User: How can a small protein grip a surface that mixes a greasy helix, glycine-rich loops with few side chains to hold, and strands bearing aromatic and charged groups? The target is a jacalin-type lectin domain-containing protein from Phytophthora, and the binder is a 63-residue minibinder.

Target: MKFLLQALAMAALVATGAAELPDGVVLSQTYGGPHGNKYSDVDIVKPGQVVKSITIRTGQRVNGVGIQIEGQEPLYHGGRGGDSNTLTLGKDEHVTSMEAHWDEQHSHTRIFFINFTTNAYNSIAGGTPMTDPALIGKTTAGKGYQLGGFDGYAGKELDSVAALWTRINADDGSSAADDQ

Starting binder: QEELKGTKPLSEEDQKVAKLLLKKHPGNPFLKAFFREKDGKYYVPKDANEAFKELREEAKKLQ

Predicted structure:
């Protein structure tokens, strides 16, 4: 499956991947650097998935991100360092915003801070925030979409991250007639 | 100098890849972290081979 994943991830990396993604899946711009190994949840996510929780592992920087989808093995990308923190989502609660800050240290660009916010105004965040606007990115779900997974590069720490936004309803029947 | 530490220069063919992608997606922070420019030439991190493979394939689709 690596060829399909690579094509979808590339399109997302340069902000053109929405045209080649499955229906009901949108990939945000990628924040951070290109080091580490490729990871992607694109073959796992589906419209209508029920997301149970979001996990981050952080210390001075972000070590990794994880997501638990009902009925599936928990997903995690990154290393085992830092402290683990989990935001459990309630009924009809969805993550609708991801804010990521990056910086270069010792010729390595990676994620230093991450913050997820839900439609119920709950949040989970960790790492060391940047103050330079050029090092801060924020992506938000479109109407009817939720965070369903991640795409990016990681190793012992999270080198880069993009949000996979998935349609909350499994079958919209009419596609995008009312959602446009 | 030190900004290029841990990088390697791109071949002439891959310089075209960098220019095409950066032109298509101006201001993309991931591409800026990936393609480093000095004296009109682009360099990439030596440890980003998977990312560059993917970027090269996407650039082919744009030509």

Expert: It has to match both shape and polarity. All structures and binding outcomes here are computed, not measured. Each variant changes the baseline, the best binder so far. The starting binder has no reliable placement on the target, so its contacts are unknown.

User: Take H25F in a loop, F30Y in helix 2 and N49P in helix 3. Is predicted binding better, worse or the same?

Expert: Worse. The binder still has no dependable position, so contacts cannot explain why.

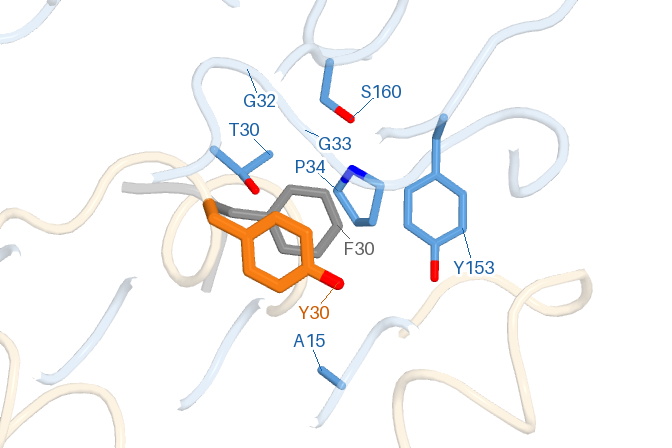
F30Y near target Thr30, Pro34 and Tyr153, with the old side chain gray, the new one orange and target residues blue. These views use one predicted model apiece and draw its polar contacts as dashes; only those that persist from model to model count as bonds in the text.

User: After K5L in a loop and L31S in helix 2, how well does it bind?

Expert: Probably less well, by the prediction. Placement stays uncertain, though losing a leucine might weaken the binder's own core.

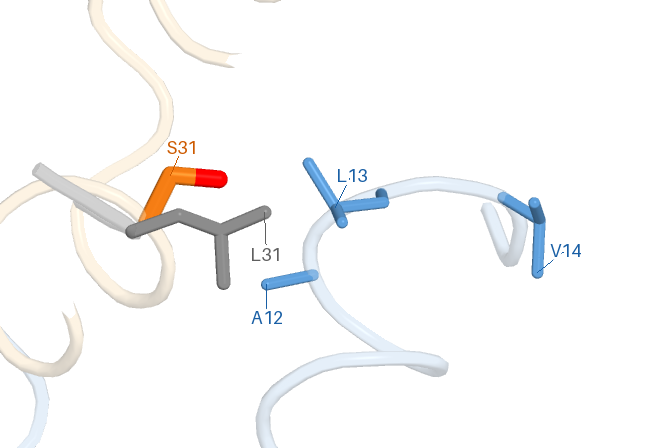
L31S with target Ala12, Leu13 and Val14.

User: Up, down or flat after F30M and F34Y, both in helix 2?

Expert: Predicted binding goes down. One ring becomes a flexible chain and the other gains a hydroxyl, but no clear interface emerges.

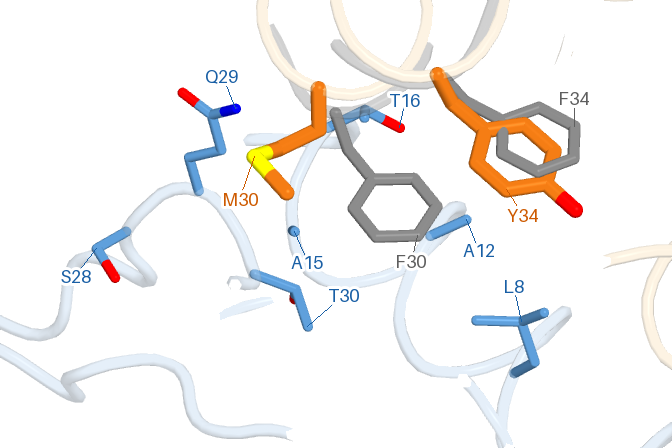
F30M and F34Y near target Ala12, Gln29 and Thr30, with the old binder overlaid on the new pose.

User: Were that helix to carry P29V and F30H, how would the binder fare?

Expert: Likely worse than the baseline in the model, with docking too uncertain to suggest a cause.

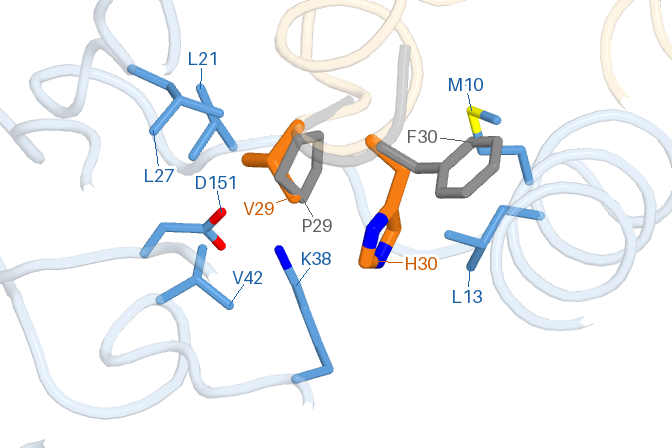
F30H and P29V near target Met10, Leu13 and Leu21, with the old binder overlaid on the new pose.

User: Do R36Y and P45T in the strands, plus E54T in helix 3, make it better, worse or the same?

Expert: Worse, as computed. Two charges and a rigid proline go, and the binder remains unplaced.

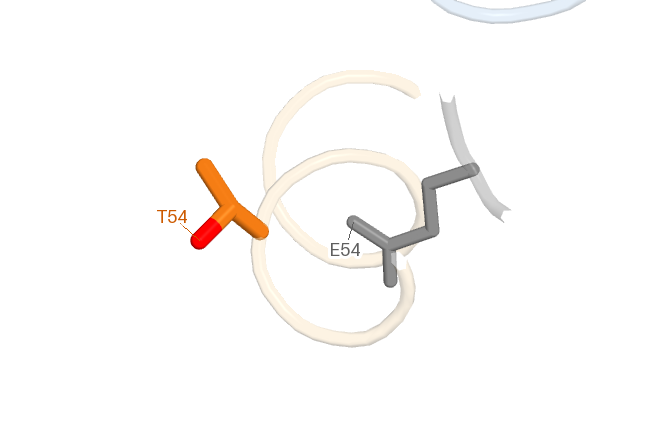
E54T, with the old binder overlaid on the new pose and no target residue close enough to draw.

User: How well does it bind with A51V and E54L in helix 3?

Expert: The prediction is weaker binding. The extra hydrophobic surface finds no definite partner.

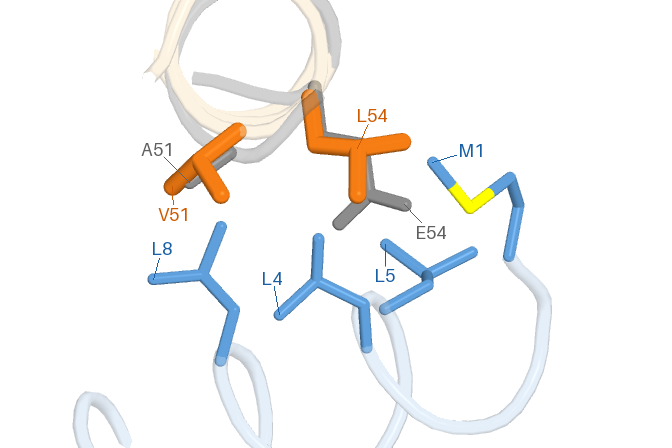
E54L and A51V near target Leu4, Leu5 and Leu8, with the old binder overlaid on the new pose.

User: Which way does binding move with the loop changes H25F and D47S?

Expert: Down, in the model. Both variants containing H25F lose, but neither isolates it or docks convincingly.

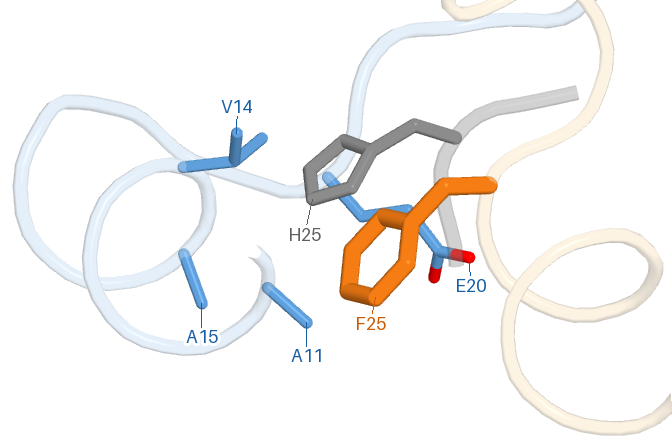
H25F near target Ala11, Val14 and Ala15, with the old binder overlaid on the new pose.

User: Suppose helix 3 carries E50K and E58W. How does that compare?

Expert: It is expected to trail the baseline. Reversing a charge and adding a large ring leave the placement unresolved.

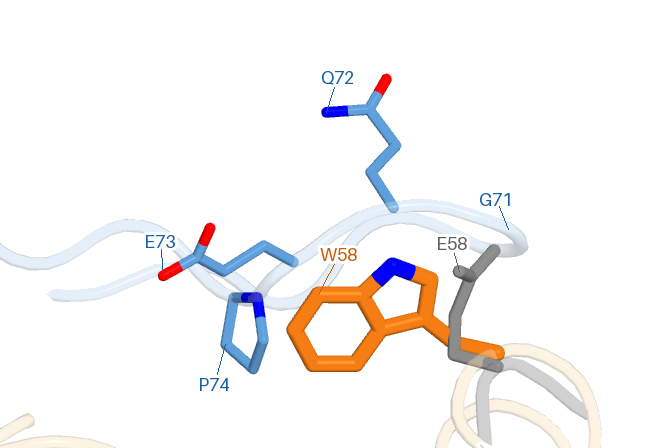
E58W near target Gln72, Glu73 and Pro74, with the old binder overlaid on the new pose.

User: Is F34M in helix 2 with N49G in helix 3 better, worse or the same?

Expert: Far better, as predicted, and this becomes the baseline. The binder now has a defined position, with its Met34 against target Pro34, while its Gly49 makes no lasting contact. Flexible methionine may fit around the proline better than a rigid ring, or glycine may let the backbone adjust. The two effects cannot be separated.

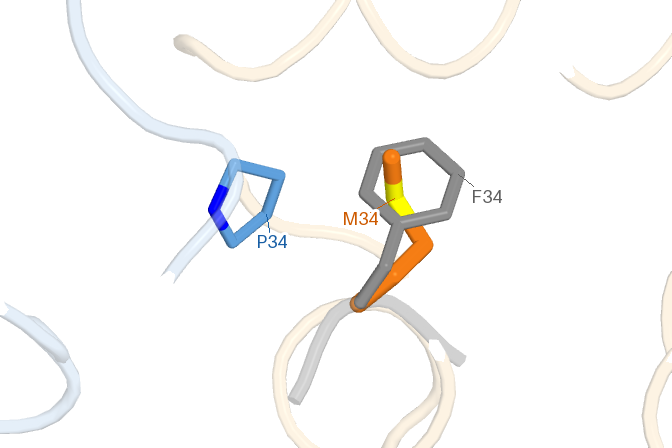
F34M with target Pro34.

User: Binder Glu3, in a loop, grazes target Ser107, while Lys19 in helix 1 has no regular target partner. How well does it bind after E3N and K19R?

Expert: Probably about as well, by the prediction, so the baseline stays. Binder Asn3 only brushes target Glu104 and Arg19 stays out of contact, so little seems gained or lost.

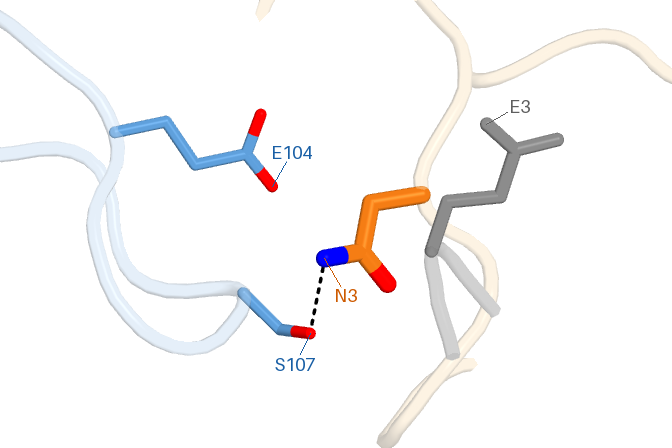
E3N with target Glu104 and Ser107.

User: Binder Lys24 in helix 1 has no steady contact. Its Phe30 rests against target Thr30, Gly33, Pro34, Tyr153 and Ser160, and its loop residue Ala48 against target Pro34. Up, down or flat after K24R, F30R and A48V?

Expert: Sharply down in the prediction, and the defined placement is lost. Arginine may bury a charge where the ring fits, and valine may crowd the target's proline, but neither is tested alone.

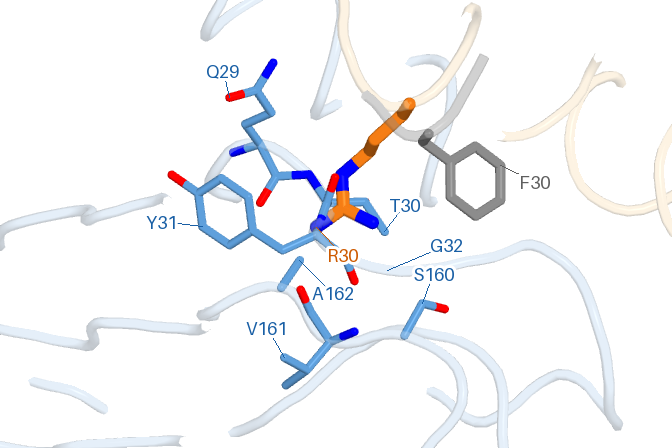
F30R near target Thr30, Tyr31 and Ser160, with the variant overlaid on the earlier pose.

User: Binder Lys5 hydrogen-bonds through the backbone to target Ser107, and Phe52 in helix 3 has no stable target contact. How would K5E with F52L fare?

Expert: Likely better in the model, and both carry forward. Binder Glu5 keeps the backbone bond and Leu52 stays off the target, while binder His25 and Leu31 now meet target Leu13. The gain may be indirect, through altered charge or internal packing.

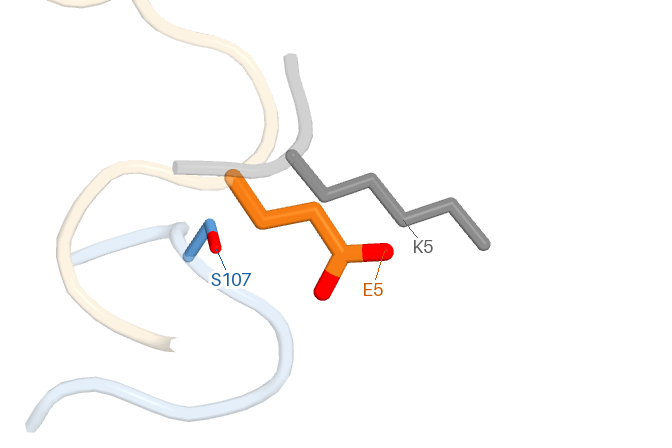
K5E with target Ser107.

User: In this baseline, binder Glu3, Lys19 and helix 3's Glu57 all lack persistent target contacts. Are E3N, K19R and E57K together better, worse or the same?

Expert: Better, as computed, giving a new baseline. Binder Asn3 hydrogen-bonds to target Ser107, while Arg19 and Lys57 stay out of contact. The new contacts with target Leu13 disappear, as does one between binder Glu54 and target Lys38. A neutral amide may suit a spot near the target's acidic Glu104. However, E3N with K19R makes no clear difference on the previous attempt, so E57K or the changed background may matter.

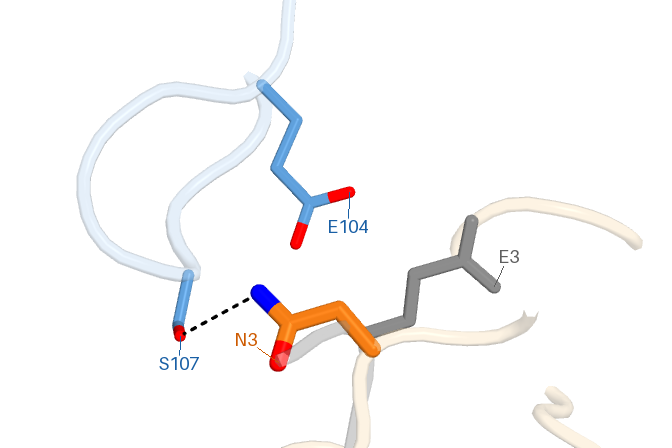
E3N with target Glu104 and Ser107.

User: Binder Asp47 lies against target His35 and hydrogen-bonds to it, while binder Glu54 skims target Thr16, Gly17 and Tyr153. How well does it bind after D47L and E54Y?

Expert: Much less well is the prediction, with no reliable placement left. Leucine's side chain cannot hydrogen-bond to the histidine, a plausible cost, though tyrosine's bulk could contribute.

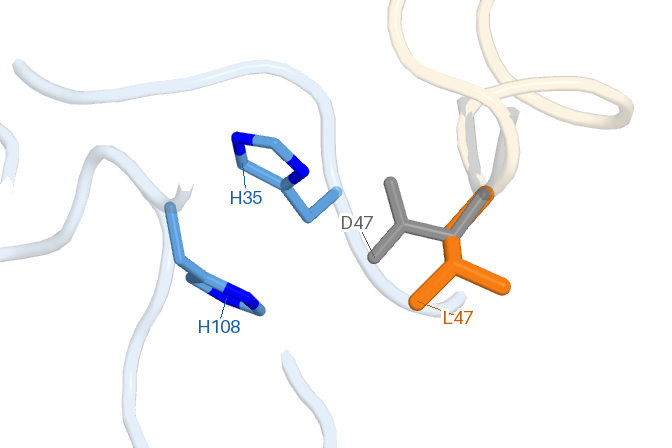
D47L near target His35 and His108, with the variant overlaid on the earlier pose.

User: Binder Ala33 in helix 2 touches target Thr109, and its strand residue Pro45 sits against target Pro34 and His35. Which way do A33M and P45S send binding?

Expert: Steeply down, in the model. Binder Met33 reaches target Gly32, Trp102 and Thr109, and Ser45 hydrogen-bonds to target His35. Binder Pro29 shifts from target Gln29 to Tyr31, and binder Glu58 meets target Val14. But binder Asn3 loses its hydrogen bond, and position 45 no longer packs against the target's proline. The new contacts may come at the price of a poorer overall fit.

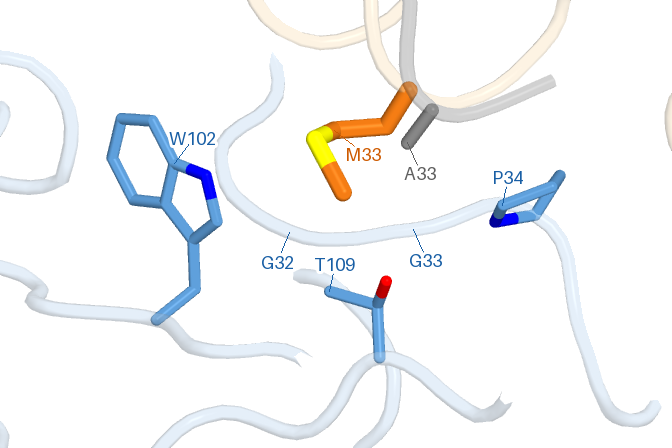
A33M with target Gly32, Trp102 and Thr109.

User: Binder Glu5 has its backbone bond to target Ser107, and Phe30 nestles among target Val14, Thr30, Gly33, Pro34, Tyr153 and Ser160. How would E5Y with F30Y fare?

Expert: Likely far worse, and the predicted docking becomes unreliable. The added hydroxyl at position 30 may lack room or a partner in that enclosed spot, although E5Y could share the blame.

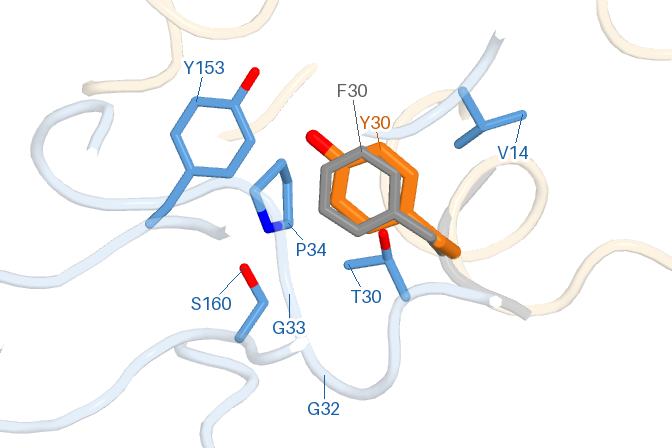
F30Y near target Val14, Pro34 and Tyr153, with the variant overlaid on the earlier pose.

User: Return to binder Asp47, bonded to target His35, and Glu54, lightly touching target Thr16, Gly17 and Tyr153. Is D47L with E54Q better, worse or the same?

Expert: Far worse, as predicted. Binder Gln54 keeps the same faint contacts, but Leu47 only grazes target Pro34, His35 and Gly36. Binder Asn3 loses its bond to target Ser107, and Ala33 leaves target Thr109. Both D47L variants fall heavily, which points toward the lost aspartate, though both also remove binder Glu54.

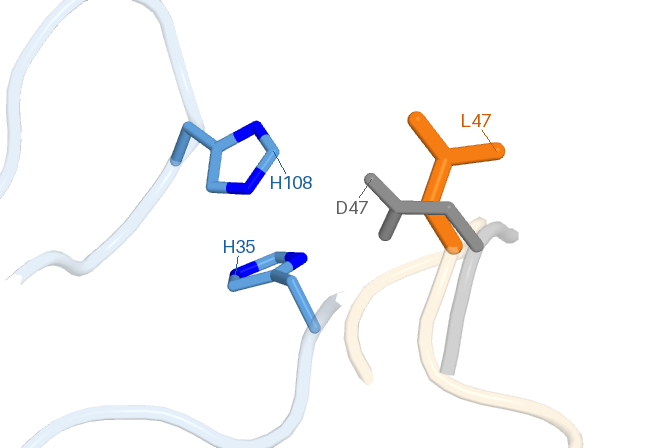
D47L with target His35 and His108.

User: The binder's loop residue Asn28 brushes target Gln29, and its Ala51 fits against target Pro34 and Tyr153. How well does it bind after N28L and A51F?

Expert: Probably much less well, as the model no longer places it with confidence. Phenylalanine may be too large for the alanine's space, or losing asparagine may disturb the start of helix 2.

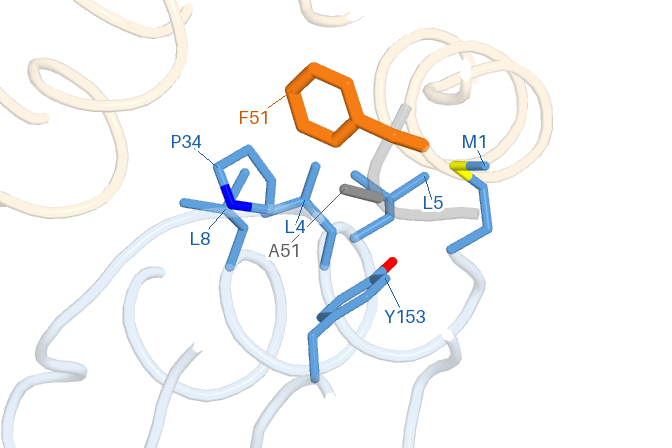
A51F with target Leu4, Pro34 and Tyr153.

User: Which design is best overall, and what does this target want?

Expert: The best carries E3N, K5E, K19R, F34M, N49G, F52L and E57K. It is predicted to bind far better than the start, with a confidently modelled interface.

Final binder: QENLEGTKPLSEEDQKVARLLLKKHPGNPFLKAMFREKDGKYYVPKDAGEALKELRKEAKKLQ

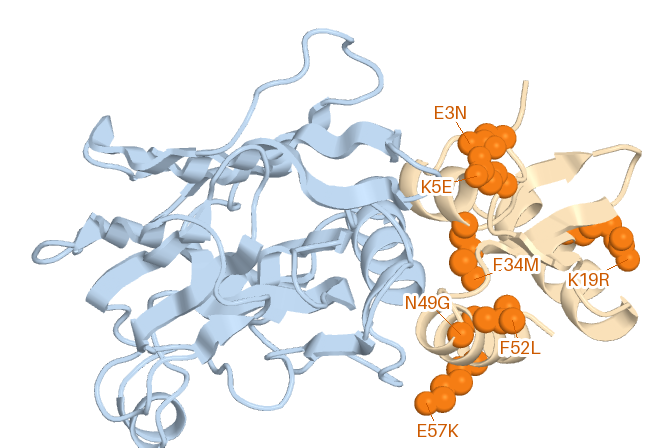
The final complex, with the target pale blue, the binder pale orange and side chains that differ from the start as orange spheres.

The predictions favor a close, nonpolar fit around target Pro34, supplied by binder Phe30, Met34, Pro45, Ala48 and Ala51, with Phe30 and Ala51 also meeting target Tyr153. That suggests a plain aromatic ring at 30, a flexible chain at 34, proline at 45, and small side chains at 48 and 51, as well as at 33 beside target Thr109.

Around this core they favor polar partners: binder Asp47 for target His35, and binder Asn3 and a backbone bond at position 5 for target Ser107. Binder Arg36 forms a salt bridge with target Glu104, and binder Glu50 bonds to the backbone of target Lys38. At the edges, binder His25, Pro29 and Glu58 rest on target Met10, Trp102 and Leu13, respectively.

They disfavor added bulk at the binder's alanines, charge or a hydroxyl at 30, and a greasy replacement for Asp47. Every variant combines changes, so these preferences remain inferences.